The target was a TIGR02450 family Trp-rich protein from Gammaproteobacteria.

Target sequence: MNNISPKKLLNSKWTAVAPVNKEKHFMVTEIEFDEEGVVILCSIEAVISKRSAPIDWHDLQDDTRWVHGWK

Starting nanobody, numbered sequentially along its chain: QWQLVESGGGLVQAGGSLRLSCTASGFTFSSYDSGWYRQTAGNEREWVAFIFRRGSTAYADSVKGRFTISRDNAKNTVYLQMNSLKPEDTAVYYCATYDAAHPLNFSWGQGTPVTVSS

Folding the sequences together gives this model.
């Protein structure tokens, strides 16, 4: 599993294991926390297209889907 | 075959409410991340609200406190309850879904227009 803490998510770089539409490299571009420090928004952006969407940040922990860094 | 069908759009006065529905066929919403985007003329689609397969939700700042996304797994349907509507909420609303294994590979509905008059 990828070891990532919520406080380090913003600007973190990720590589999709199964890319589609030539979108292999991603960056977390938005993060919001509630008053208790729980993530309530995490957005990821594809570098090549600038397309973005909200994600469940726990998916980044799954190393069958994501590799940490741009590889 | 995968299909997403939206309904519930229309004309409403500012301060009013609408509930959008998106029903899936050919797949099960509870296995995918799903949400709503909206688009005004000449602009790119912008996300509005998401419900993730684990059940958590996310909202754009512009709609927090006014819109609520929910999912009814028995009906294979995702809803967007839109309250306290403003003229700036006027857009075509699209249901979207994707499998997190294939990031940003969205399947889209055809869209349902919403007009909020002042």
């Amino acid at each position: 599993m990828n070891n990532i803490s919520p406080k380090k998510l913003l600007n973190s770089k990720w590589t999709a294991v199964a890319p589609v539409n030539k979108e292999k490299h991603f960056m977390v571009t938005e993060i919001e926390f509630d008053e208790e420090g729980v993530v309530i928004l995490c957005s990821i952006e594809a570098v090549i297209s600038k397309r973005s969407a909200p994600i469940d940040w726990h998916d980044l922990q799954d190393d069958t889907r994501w590799v940490h860094g741009w590889k | 075959q995968w299909q997403l069908v939206e309904s519930g759009g229309g004309l409403v006065q500012a301060g009013g409410s609408l509930r959008l529905s998106c029903t899936a066929s050919g797949f099960t919403f509870s296995s995918y991340d799903s949400g709503w985007y909206r688009q005004t003329a000449g602009n790119e689609r912008e996300w509005v609200a998401f419900i993730f397969r684990r059940g958590s939700t996310a909202y754009a700042d512009s709609v927090k406190g006014r819109f609520t996304i929910s999912r009814d797994n028995a009906k294979n349907t995702v809803y967007l309850q839109m309250n306290s509507l403003k003229p700036e909420d006027t857009a075509v609303y699209y249901c979207a879904t994707y499998d997190a294994a294939h990031p940003l590979n969205f399947s889209w509905g055809q869209g349902t227009p919403v007009t909020v008059s002042s």

All structures were modeled, and every effect on binding is a prediction rather than a measurement.

The first trial, F50H/Y98F/A101D, was predicted to weaken binding greatly. Removing the hydroxyl of binder Y98 cost a hydrogen bond to the backbone of target P54, although H50 still lay against that proline. Binder D101 gained a salt bridge with target R65, and binder H102 a hydrogen bond to the target's A18 backbone. The lost bond is a plausible cause, but no substitution was tested alone.

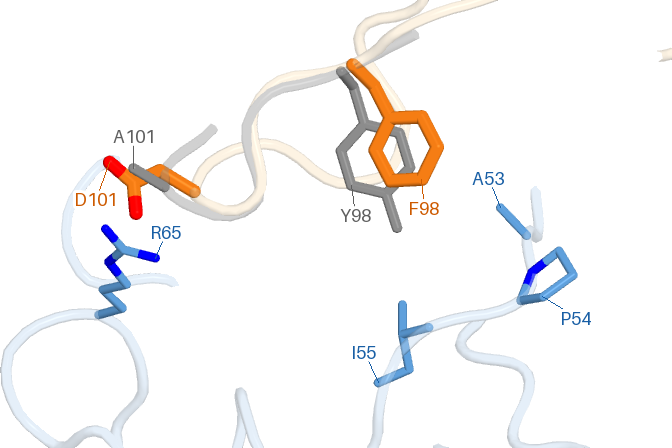
A101D and Y98F near target P54 and R65, with old side chains gray, new ones orange and target residues blue. Each close-up shows one of several predicted models, with close polar atoms joined by dashes; the description keeps to bonds found in a majority of the models.

P103S was inferior by the score to its parent, still the starting design. The proline, in the binder's CDR3 loop, had nestled against target A16, F26 and W66, whereas serine reached only V20. A small polar group probably suited this aromatic patch less well than a rigid, nonpolar ring.

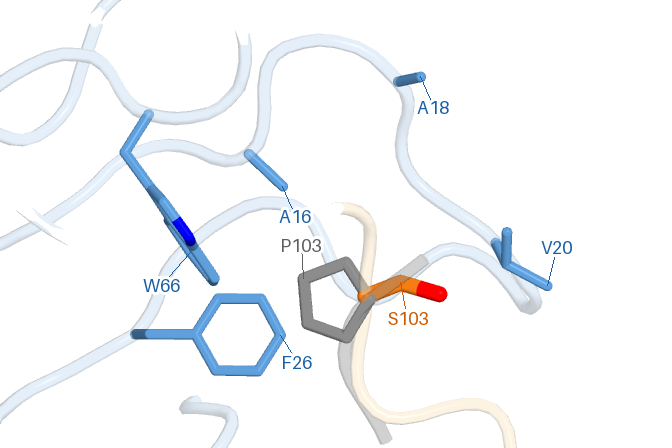
P103S with target A16, V20, F26 and W66.

The substitution N105Y was computed to be unfavorable. Asparagine and tyrosine both rested on target V20, so the larger ring found no new partner. The contacts did not explain the decline.

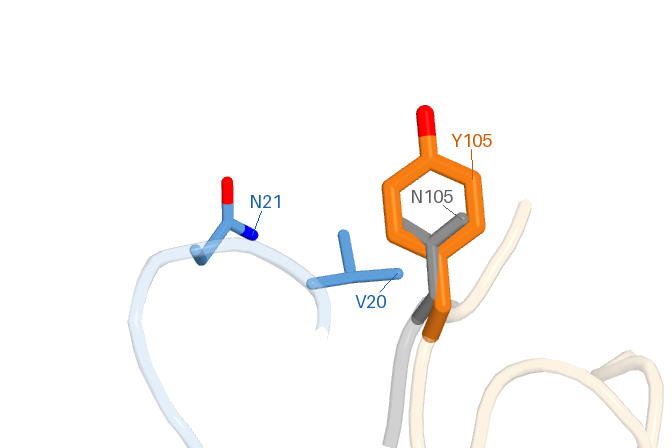
N105Y beside target V20 and N21.

With H102W, the nanobody was expected to be a weaker binder. Histidine had leaned on target V20, but tryptophan made no lasting contact, perhaps because it was too bulky. A new hydrogen bond from the binder's A100 backbone to target R65 apparently did not compensate.

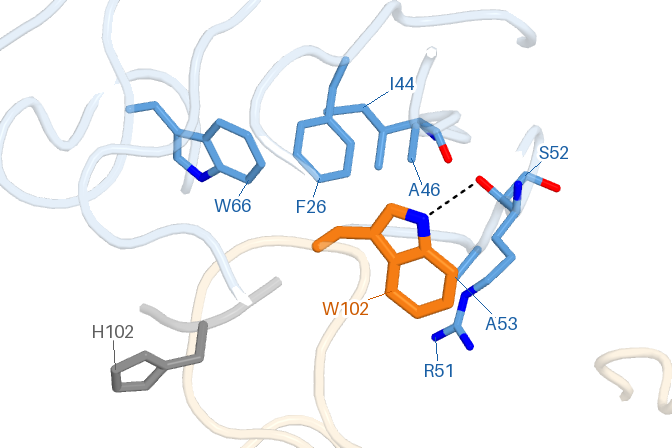
H102W near target F26, R51 and W66, with the old binder laid onto the new pose.

S56R, in CDR2, was predicted to weaken binding. Serine had only grazed target D56, while arginine lay against target H58 and hydrogen-bonded to it. Binder H102 also gained a bond to the target's A18 backbone. These added contacts left the result unexplained.

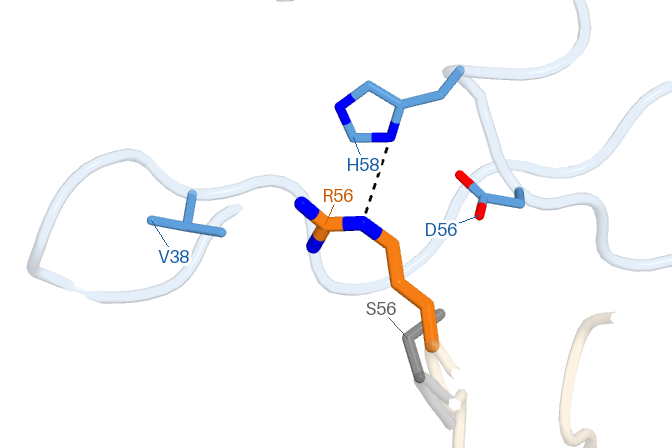
S56R with target D56 and H58.

The pair R53Y/A100D was inferior by the score. Tyrosine gave up the salt bridge from binder R53 to target D59. Binder D100, replacing a scarcely engaged alanine, paired with target R65 but also pressed its negative charge against D59. Poorer charge matching there probably outweighed the gains, which included contact between binder R54 and target H58.

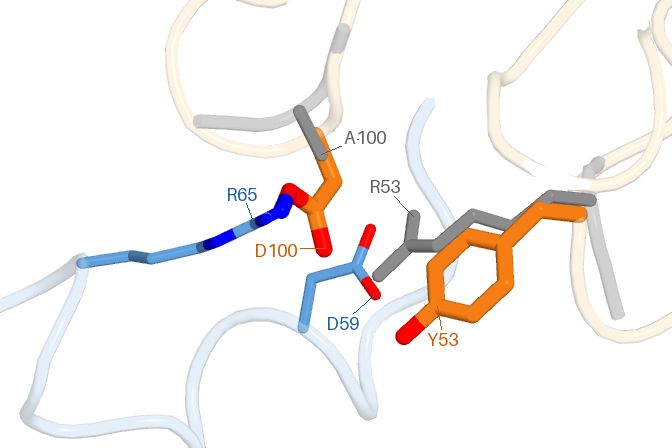
R53Y and A100D with target D59 and R65.

F50V/H102R was predicted to strengthen binding, and this design became the parent. Binder position 50 still met target P54, and position 102 still met target V20, while binder F106 lost contact with target A53. The contacts offered no clear reason for the gain, and neither substitution could be credited alone.

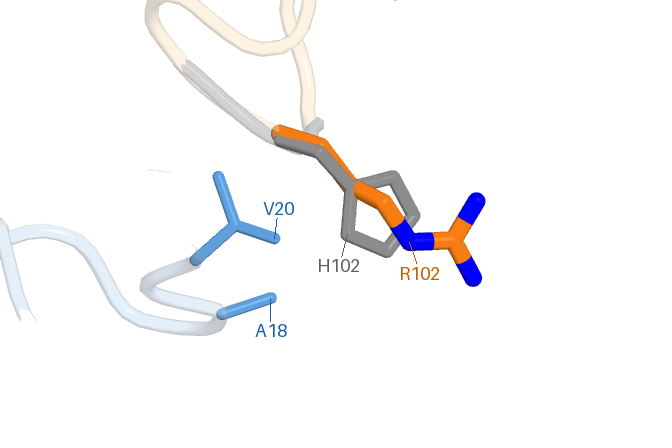
H102R beside target A18 and V20.

On this parent, F52M was computed to be highly unfavorable. Methionine touched the same target residues as the CDR2 phenylalanine: P54, I55 and D56. The difference may have lain in shape, with a flat, rigid ring fitting this stretch better than a flexible chain.

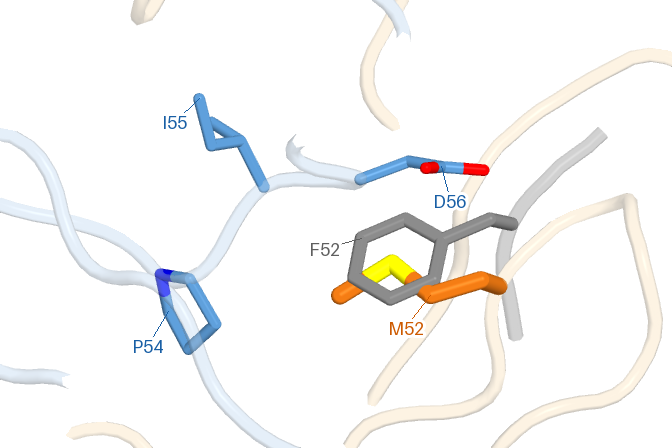
F52M against target P54, I55 and D56.

The D33K/A101I/L104S variant was expected to be a much weaker binder, and it could not be placed reliably on the target. In the parent, binder D33 sat near the like-charged target D59, and binder A101 touched target R65. Binder L104 covered target F26, R51 and A53. Losing that leucine's nonpolar surface was one possible cause among the three changes.

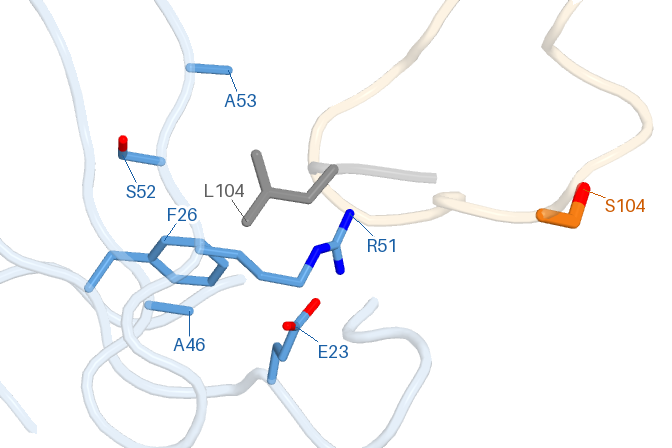
L104S near target F26, R51 and A53, with the variant laid onto the parent's pose.

F52W/N105S was far inferior by the score and likewise gave no trustworthy bound arrangement. Binder F52 had covered target P54 through D56, and binder N105 had touched target V20. Tryptophan may have been too large for the phenylalanine's site, although the serine could also have contributed.

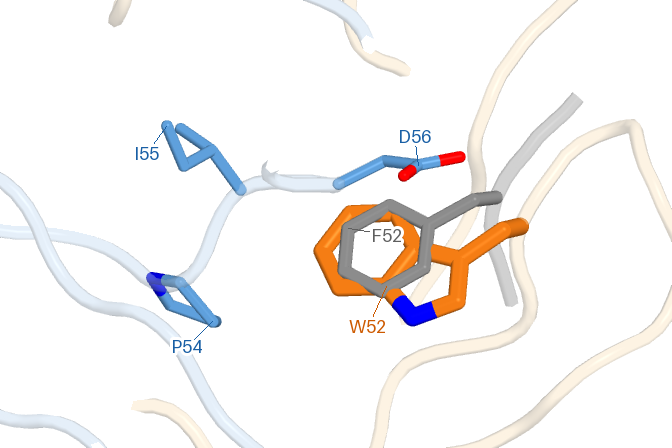
F52W with target P54, I55 and D56.

Together, A101W/P103W were predicted to weaken binding sharply. Binder W101 added target A18 to the existing R65 contact, and W103 kept target F26 but traded A16 and W66 for I44 and A53. Their neighbors suffered: binder R102 left target V20, and L104 lost both target A53 and its backbone hydrogen bond to target R51. The two large rings probably displaced the loop.

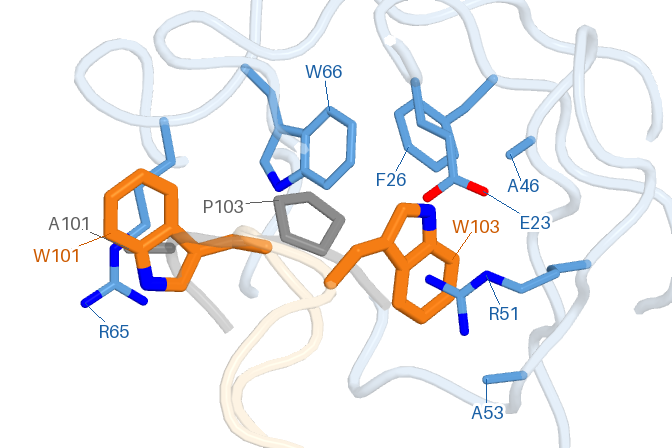
A101W and P103W among target F26, A53, R65 and W66.

Y98R was superior by the score and was carried forward. Like tyrosine, arginine hydrogen-bonded to the backbone of target P54, whose carbonyl can accept a bond from either. Binder R54 gained contact with target H58, while binder P103 exchanged target A16 for I44 and I55. A flexible donor may have preserved the bond while letting the loops settle better.

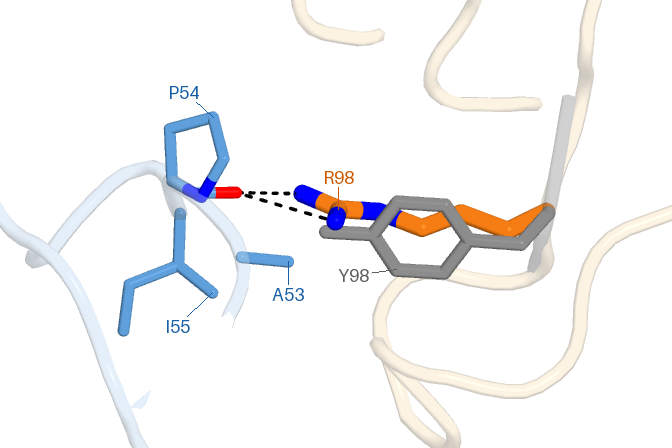
Y98R with target A53, P54 and I55.

V50F/A58S/N105D was computed to be favorable and supplied the next parent. Binder S58 hydrogen-bonded to the backbone of target I40, which alanine had hardly reached. The restored F50 stayed on target P54, D105 stayed on target V20, and binder F106 regained target A53. The new bond might have helped, but its contribution was not isolated.

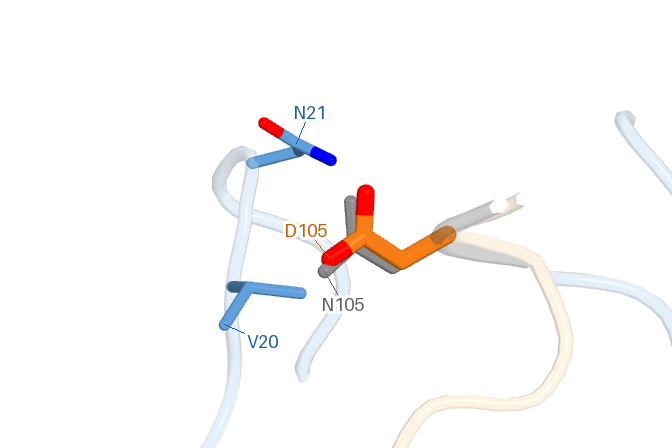
N105D beside target V20 and N21.

The double reversion S58A/R102H left predicted binding about unchanged, and the parent was retained. The bond to target I40 disappeared, while binder H102 bonded to the target's A18 backbone and binder D105 to target N21, possibly in compensation. This variant differed from the start only by Y98R/N105D, so that pair sufficed for roughly the same computed gain.

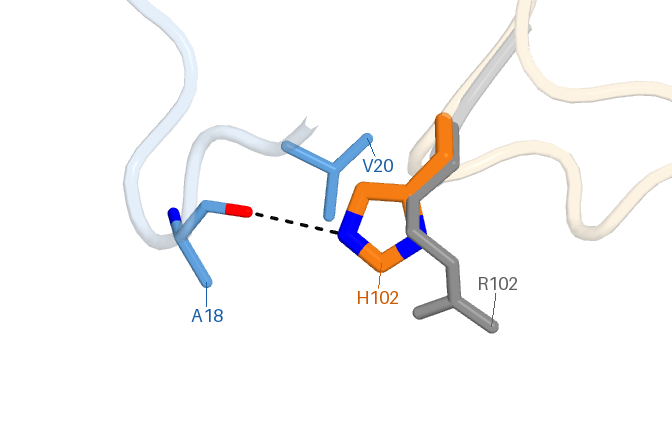
R102H beside target A18 and V20.

F106I was about level with the parent by the score and was not adopted. Isoleucine gave up the ring's contact with target A53, suggesting that it was dispensable. Elsewhere, binder P103 picked up target I55, and binder R53 approached the like-charged target R65.

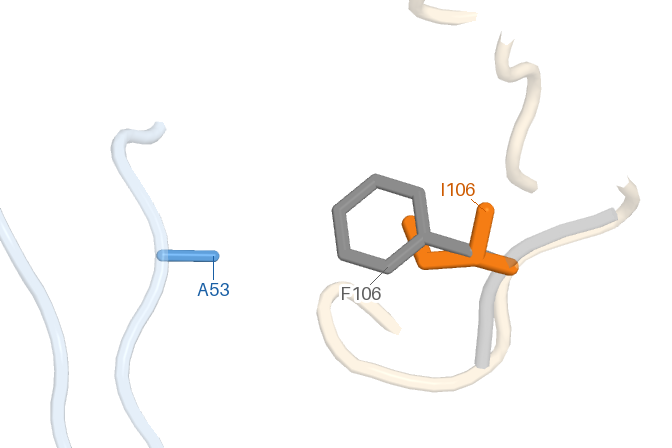
F106I with target A53.

S58N/A101N/R102K was expected to give a weaker binder. The three positions kept their respective target partners, the I40 backbone, R65 and V20, and binder N58 additionally touched target L41. No lost contact accounted for the outcome.

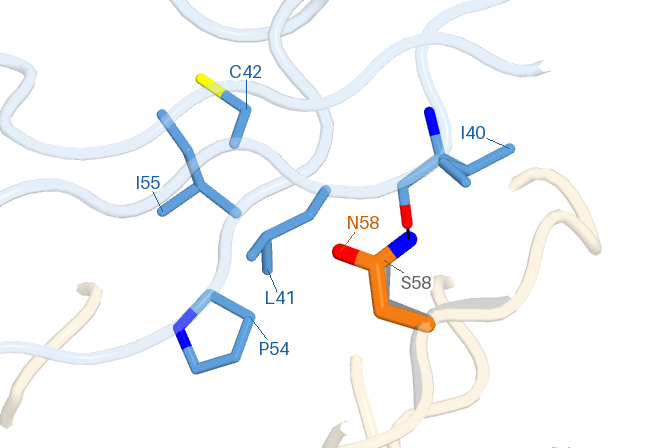
S58N near target I40, L41 and P54.

S58I/L104Q/D105Q was computed to be strongly unfavorable. Isoleucine touched target P54 but could not hydrogen-bond to I40, and binder K64 lost its salt bridge with target E32. Binder Q104 gained bonds to the target's backbone at I44 and R51 while abandoning F26, A46 and A53, and Q105 bonded to target N21 and E23. New hydrogen bonds, which must replace bonds to water, probably could not repay the lost nonpolar packing and other contacts.

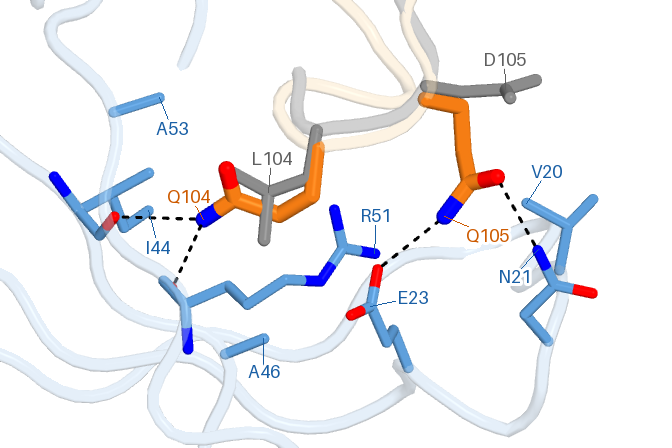
L104Q and D105Q among target N21, E23, I44 and R51.

The best design overall carried A58S/Y98R/H102R/N105D. It was far superior to the start by the score, and its interface was modeled with confidence.

Final sequence: QWQLVESGGGLVQAGGSLRLSCTASGFTFSSYDSGWYRQTAGNEREWVAFIFRRGSTSYADSVKGRFTISRDNAKNTVYLQMNSLKPEDTAVYYCATRDAARPLDFSWGQGTPVTVSS

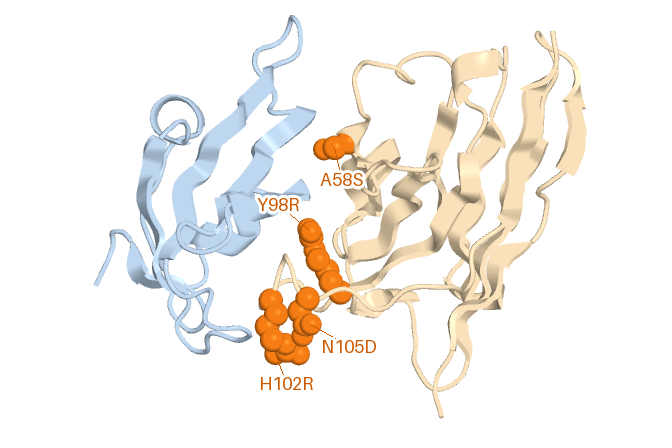
The final complex, with the target pale blue, the binder pale orange and side chains that differ from the start as orange spheres.

The predictions favored a binder that covered the target strand from R51 to P54 and its neighbors with well-fitted nonpolar groups. Binder W47, F50 and F52 gathered around target P54, with phenylalanine preferred at 52 and valine also accommodated at 50. In CDR3, proline at 103 and leucine at 104 suited the patch formed by target F26, I44, A46 and W66. Binder position 98 appeared to need a hydrogen-bond donor for the target's P54 backbone, and arginine there was the only substitution to improve the prediction on its own.

Around this core, the favored designs kept binder R53 and R54 against the target's acidic D56 and D59, and binder K64 against target E32. They accommodated serine or alanine at binder position 58, arginine or histidine at 102, aspartate at 105, and phenylalanine or isoleucine at 106. The predictions went against designs with tryptophan at binder positions 101 to 103, polar replacements at 103 or 104, or added negative charge beside target D59, even when those designs made new contacts.